Interviewer: The target is LYR motif-containing protein 4, with this sequence: MAASSRAQVLDLYRAMMRESKHFSAYNYRMYAVRRIRDAFRENKNVKDPVEIQALVNKAKRDLEIIRRQVHIGQLYSTDKLIIENQEKPRT

The starting minibinder is: SDYMPEDMSPEEVAEVLSIMRNRLKIYTAVAKKLEGHMTKAEAARAKALLAKFKRGINKKLSKAKLLQQLNDLLELLHDIIVRVEAAK

The two are predicted to dock like this:
């Protein structure tokens, strides 16, 4: 297994955390953060190089999904639509 | 499996479905705003992907399946948005 691949997985999870802070909808932001943390925790002990490469590939796809959602929200105020027309976060 | 695991708590299932319903509402609104910028093929595809995501939510498909359906919809809408923004 390659140390650079493990470092790449960690860097990708960090990037997903940074991007997720741009979600203005509280419930979705908390959901996204929880999913990222759980994925990191579940996969931190994976040692097989084939599995590590699969994790890298999935993390790249997941980061792109987050970026697309953030980009759409910035251009079309989709998170603002939820806030303006939606119930308050449950506490 | 194609469906939510039986060992998920009812609270977690409800949370996931609520979140996905909110995403469906958002991207339905985005698709409506983009409607005048779509080709006929894109409009048909967007309608089909929205309907499929709605059906997946109603059937309580697994998180992985719902995220895949959401992602297919996002790819189409994002491609259209990038094209629209580039033409400005």
């Amino acid at each position: 297994m390659a140390a650079s691949s493990r470092a790449q997985v960690l860097d990708l999870y960090r990037a997903m955390m940074r991007e997720s802070k741009h979600f203005s909808a509280y419930n979705y932001r908390m959901y996204a953060v929880r999913r990222i943390r759980d994925a990191f925790r579940e996969n931190k002990n994976v040692k097989d190089p084939v599995e590590i490469q699969a994790l890298v590939n999935k993390a790249k796809r997941d980061l792109e999904i987050i970026r697309r959602q953030v980009h759409i929200g910035q251009l079309y105020s989709t998170d603002k639509l939820i806030i303006e027309n939606q119930e308050k976060p449950r506490t | 499996s194609d469906y939510m695991p039986e060992d998920m708590s009812p609270e977690e299932v409800a949370e996931v479905l609520s979140i996905m319903r909110n995403r469906l509402k958002i991207y339905t609104a985005v698709a409506k705003k983009l409607e005048g910028h779509m080709t006929k093929a894109e409009a048909a595809r967007a309608k089909a992907l929205l309907a499929k995501f709605k059906r997946g939510i109603n059937k309580k498909l697994s998180k992985a399946k719902l995220l895949q359906q959401l992602n297919d919809l996002l790819e189409l809408l994002h491609d259209i948005i990038v094209r629209v923004e580039a033409a400005k």

Designer: All structures and binding outcomes here are computed predictions, not laboratory measurements.

Interviewer: The first round is K63E, in helix 3, where the binder's Lys63 grazes target Tyr31. What happens?

Designer: The design is predicted to bind far better and becomes the parent sequence, the baseline for further changes. Glu63 hydrogen-bonds to target Tyr31 and forms a salt bridge with target Arg35, probably replacing charge repulsion with attraction.

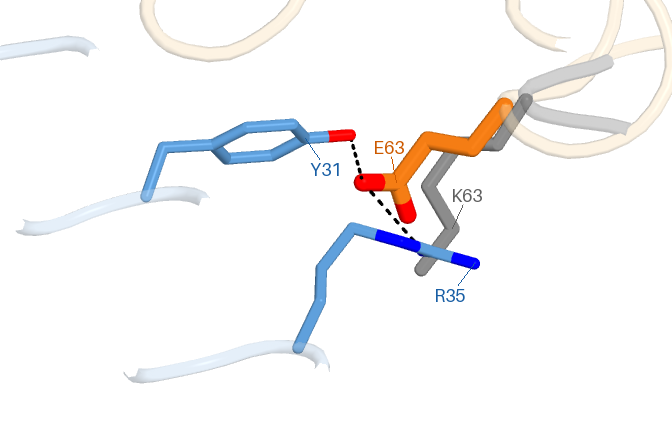
K63E beside target Tyr31 and Arg35, with the old side chain gray, the new one orange and target residues blue. In every panel, a dashed line is a polar contact in that particular model; the description keeps to bonds found in a majority of the models.

Interviewer: And Y27S with H78F? Binder Tyr27 rests on target Ile72, while binder His78 contacts target Arg68, His71 and Ile72, hydrogen-bonding to that histidine.

Designer: The pair is expected to hurt badly and is dropped. No reliable binding arrangement emerges. Losing the tyrosine ring or the hydrogen bond could be responsible.

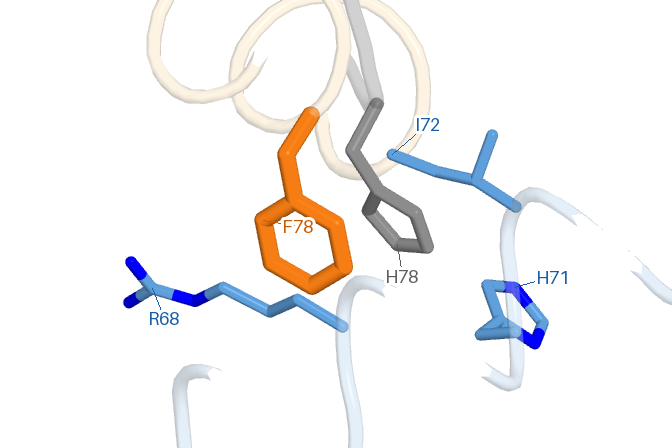
H78F with target Arg68, His71 and Ile72.

Interviewer: What about R23F and L74Q? Binder Arg23 lies against target Tyr28 and hydrogen-bonds to target Gln69, which binder Leu74 also touches.

Designer: The modelled interface deteriorates sharply, so the parent sequence stays. The binder shifts, its Phe23 meeting target Tyr28 and Tyr31, and its Gln74 meeting target Ile65, Arg68 and Ile72. Binder Ile19 and Met20 lose contacts with those tyrosines, which may outweigh the gains.

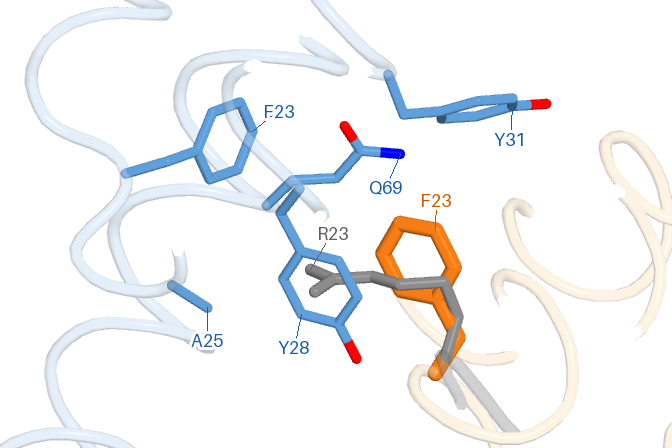
R23F with target Phe23, Tyr28, Tyr31 and Gln69.

Interviewer: How do N71D and V82M fare? Binder Asn71 touches target Ile65, and binder Val82 has no lasting contact.

Designer: They are predicted to be neutral and are not kept. Asp71 pairs with target Arg68 and Met82 reaches target His71, but binder Glu75 loses its bridge and binder His78 its packing with those same residues. It looks like an even trade.

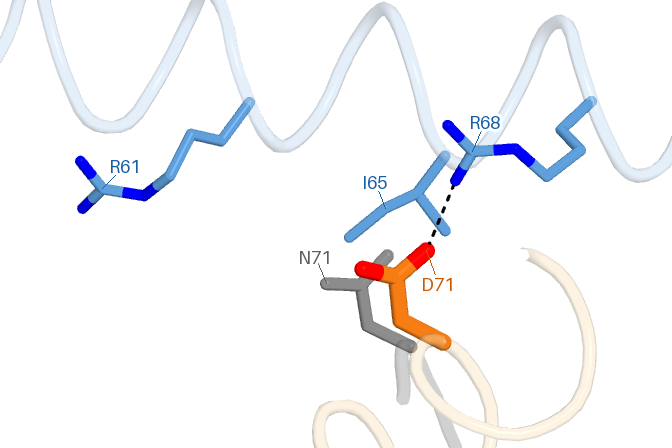
N71D with target Arg61, Ile65 and Arg68.

Interviewer: Next come E75I and K88Q. Binder Glu75 bridges to target Arg68, while the binder's terminal Lys88 has no steady partner.

Designer: This version is predicted to bind better and becomes the parent sequence. Ile75 only brushes target Arg68, and Gln88 target Ile82. However, the binder resettles, bringing its Ile26 and Ala29 onto target Tyr76 in place of other residues. That repacking may be the benefit, though neither change can be credited alone.

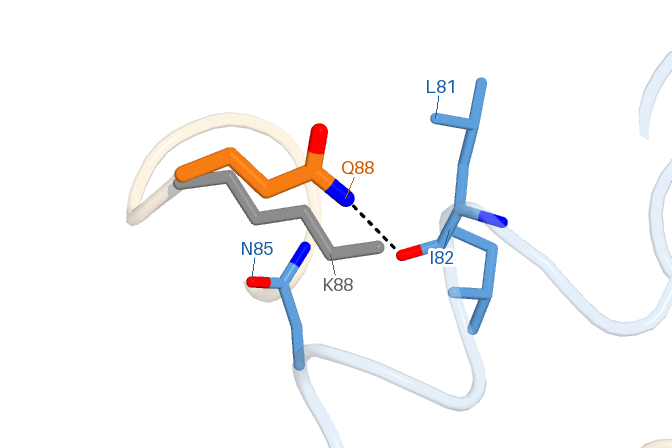
K88Q with target Leu81, Ile82 and Asn85, the old binder overlaid on the new pose.

Interviewer: What does E35K do? Binder Glu35, in helix 1, makes no regular target contact.

Designer: Predicted binding is about the same, so glutamate stays. The lysine finds no partner either, which probably explains why reversing the charge matters little.

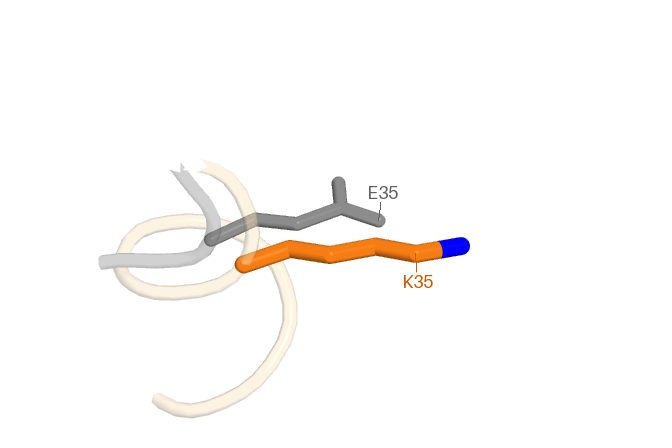
E35K, with no target residue near enough to draw.

Interviewer: And E63I with N71Y? Binder Glu63 engages target Tyr31 and Arg35, and binder Asn71 sits against target Ile65.

Designer: They are predicted to be deleterious and are set aside. Tyr71 keeps its neighbor, but Ile63 only skims its two. Isoleucine cannot supply the salt bridge or hydrogen bond, a plausible cost, although Tyr71 may contribute.

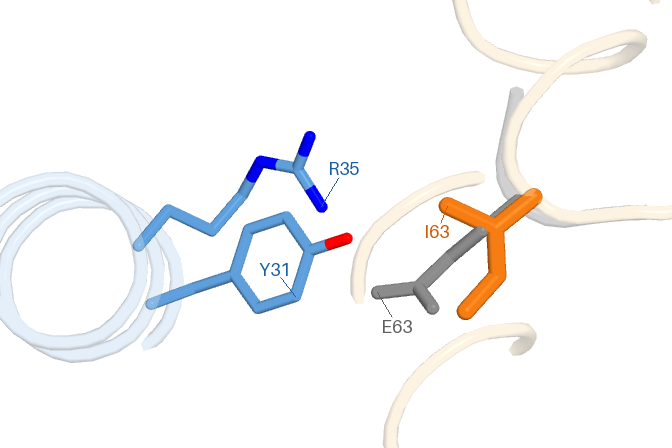
E63I with target Tyr31 and Arg35.

Interviewer: What of R23Q and L67N? Binder Arg23 leans on target Tyr28, and binder Leu67 on target Arg35.

Designer: The modelled interface holds level, and the parent sequence stands. Gln23 still meets target Tyr28, while Asn67 exchanges packing for a hydrogen bond to target Tyr31. Binder position 23 apparently does not need a charge.

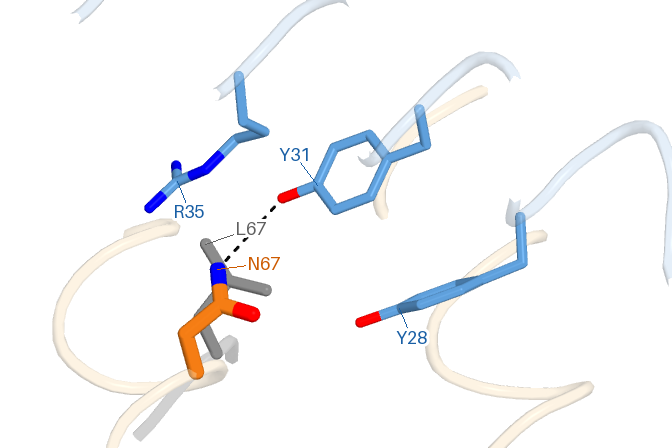
L67N with target Tyr28, Tyr31 and Arg35.

Interviewer: This round combines V30L and H78M. Binder Val30 contacts target Ile72 and Tyr76, and binder His78 contacts target Arg68, His71 and Ile72.

Designer: The variant is predicted to bind far worse and is discarded. Its placement is too uncertain to read contacts from. Leucine might crowd the site, and methionine cannot reproduce histidine's hydrogen bonding.

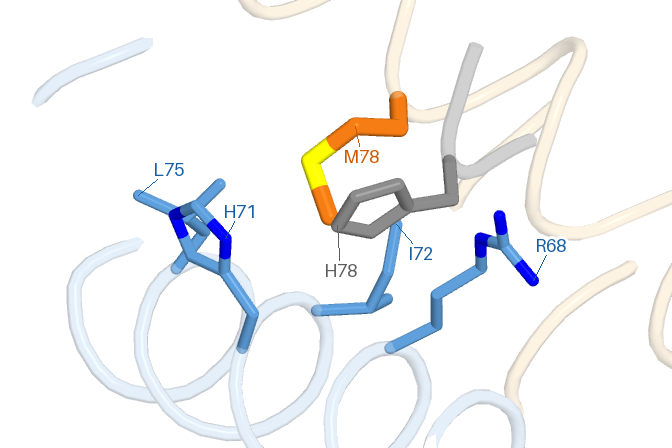
H78M with target Arg68, His71, Ile72 and Leu75.

Interviewer: What about N71A alone, shortening the binder asparagine that touches target Ile65?

Designer: It is expected to hurt, so asparagine remains. Alanine retains that contact, while the distant bridge from binder Glu15 to target Arg34 disappears. The local contacts do not explain the result.

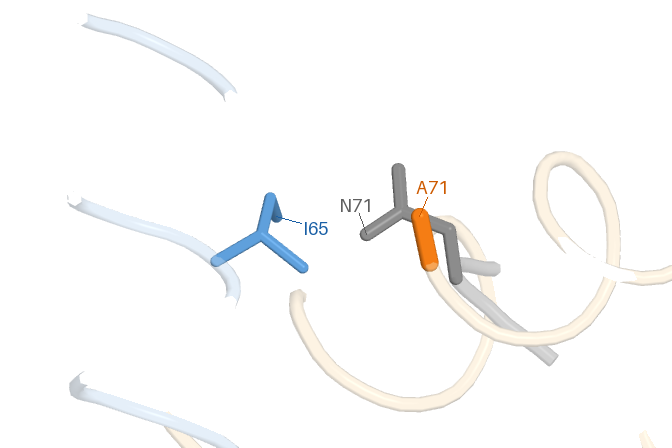
N71A with target Ile65.

Interviewer: And K33I with V84L? Binder Lys33 hydrogen-bonds to the backbone of target Tyr76, while binder Val84 has no consistent contact.

Designer: Together they are predicted to be strongly deleterious, and neither is kept. There is no dependable model of the complex. Isoleucine's side chain cannot make lysine's hydrogen bond, which may matter, but the two effects cannot be separated.

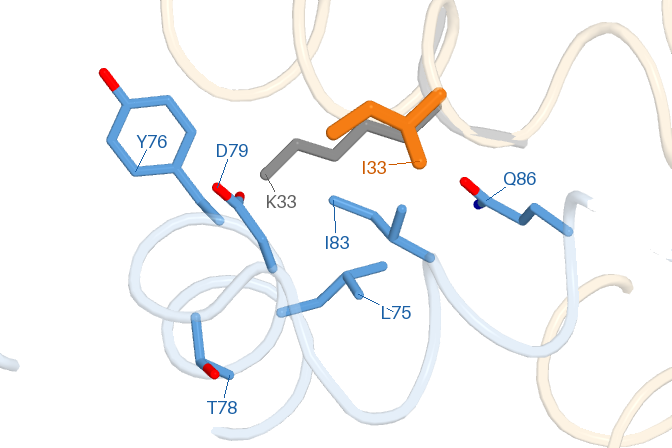
K33I overlaid on the earlier pose, with target Leu75, Tyr76, Thr78 and Asp79.

Interviewer: What follows from D2E and P10E? Neither binder residue, one in a loop and one in helix 1, holds onto the target.

Designer: No real difference in binding is predicted, and the parent sequence is retained. Neither glutamate engages the target, presumably because both lie outside the interface.

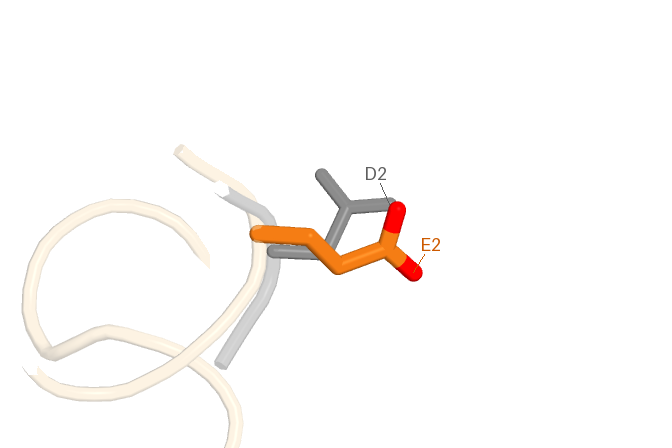
D2E, with no target residue close enough to show.

Interviewer: How about V30I and H78D? Binder Val30 sits on target Ile72 and Tyr76, and binder His78 spans target Arg68, His71 and Ile72.

Designer: The modelled interface deteriorates greatly, so both are dropped. The binder moves, with Ile30 keeping valine's partners. Asp78 gains a salt bridge to target Arg68 but loses the other two residues. A charge pair seems a poor substitute for histidine's broader fit, though Ile30 may share the blame.

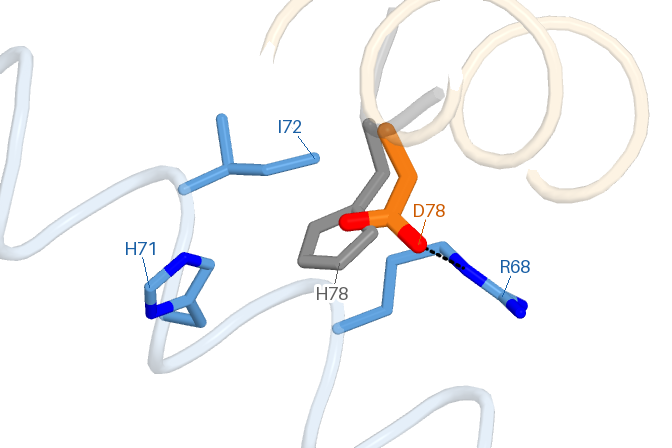
H78D with target Arg68, His71 and Ile72, the old binder overlaid on the new pose.

Interviewer: What does R23W do by itself, where binder Arg23 rests on target Tyr28?

Designer: It is expected to hurt severely, and arginine stays. Tryptophan reaches target Tyr28, Tyr31 and Gln69, but the binder shifts, and its Glu15, Ile19 and Met20 each lose a contact. The bulky ring probably displaces that stretch of helix 1.

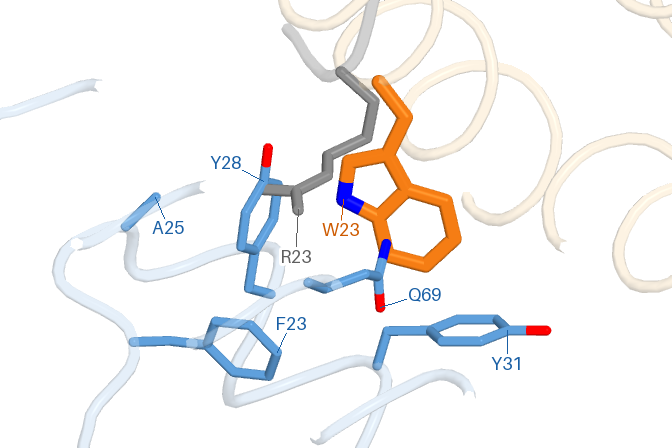
R23W with target Phe23, Tyr28, Tyr31 and Gln69.

Interviewer: And I19V with L74T? Binder Ile19 touches target Tyr28 and Tyr31, and binder Leu74 touches target Ile65, Arg68, Gln69 and Ile72.

Designer: The modelled interface improves, and both enter the parent sequence. Val19 keeps the tyrosines and adds target Asn27. Thr74 gives up only target Ile65, which binder Ile75 picks up, while binder Leu70 reaches target Tyr28. The smaller side chains may together let their neighbors settle closer.

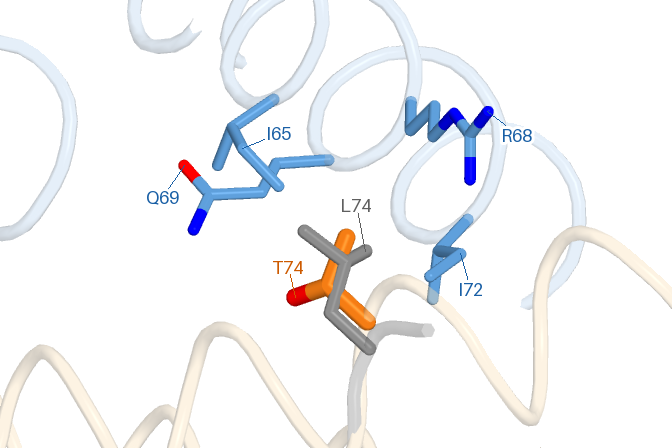
L74T with target Ile65, Arg68, Gln69 and Ile72.

Interviewer: What about R23W with E63Y? Binder Arg23 contacts target Tyr28, and binder Glu63 bonds with target Tyr31 and Arg35.

Designer: That design is predicted to bind much worse and is not kept. Trp23 meets target Phe23, Tyr28 and Gln69, while Tyr63 touches glutamate's partners without its polar bonds. Added bulk and lost charge probably both count.

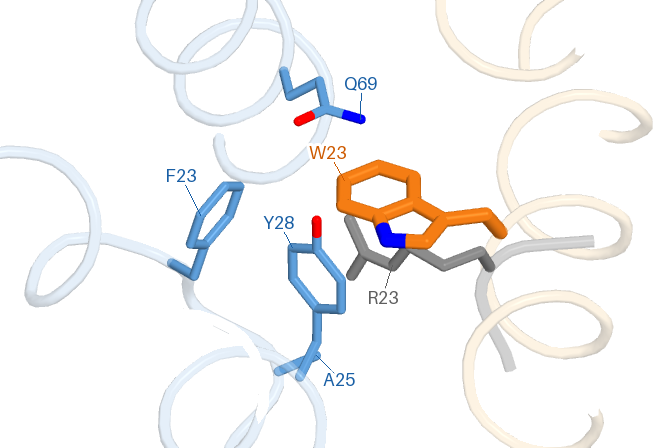
R23W with target Phe23, Ala25, Tyr28 and Gln69.

Interviewer: And R23Q with V84I? Binder Arg23 lies on target Tyr28, and binder Val84 grazes target Leu81.

Designer: They are predicted to be neutral, leaving the parent sequence in place. Gln23 preserves the tyrosine contact, and Ile84 has no stable partner. Hydrogen bonds appear elsewhere, to target Asn27 and Gln69, without evident benefit. Glutamine again seems an adequate stand-in for arginine.

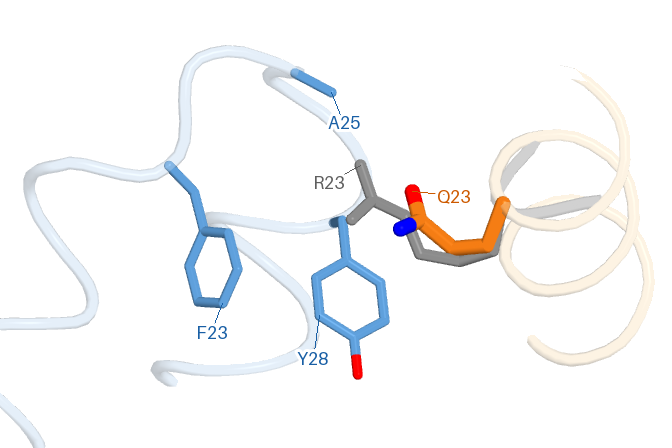
R23Q with target Phe23, Ala25 and Tyr28.

Interviewer: Which design is best overall?

Designer: The one carrying I19V, K63E, L74T, E75I and K88Q, predicted to bind far better than the start: SDYMPEDMSPEEVAEVLSVMRNRLKIYTAVAKKLEGHMTKAEAARAKALLAKFKRGINKKLSEAKLLQQLNDLTILLHDIIVRVEAAQ

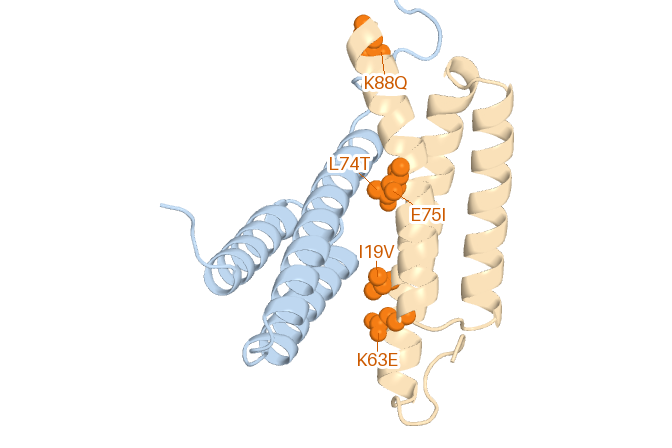
The final complex, with the target pale blue, the binder pale orange and side chains that differ from the start as orange spheres.

Interviewer: What does this target want from a binder?

Designer: The predictions favor helices 1 and 3 covering two target patches, one around Tyr28 and Tyr31, the other around Ile72 and Tyr76. At the first, the clearest preference is glutamate at binder position 63, facing target Tyr31 and Arg35. Binder position 23 suits a flexible polar residue, arginine or glutamine. At the second, binder Ile26, Tyr27, Ala29, Val30 and Ile81 provide hydrophobic packing, with hydrogen bonds nearby from binder His78 and Lys33.

On the binder, the predictions also favor the compact Val19 and Thr74 together, Ile75 with Gln88, and asparagine over alanine at 71. They argue against large aromatics at 23 and against giving up Glu63. Every replacement of His78 comes with a large predicted loss, though always alongside another change. Extra contacts at one position seem worth little when they cost its neighbors their fit.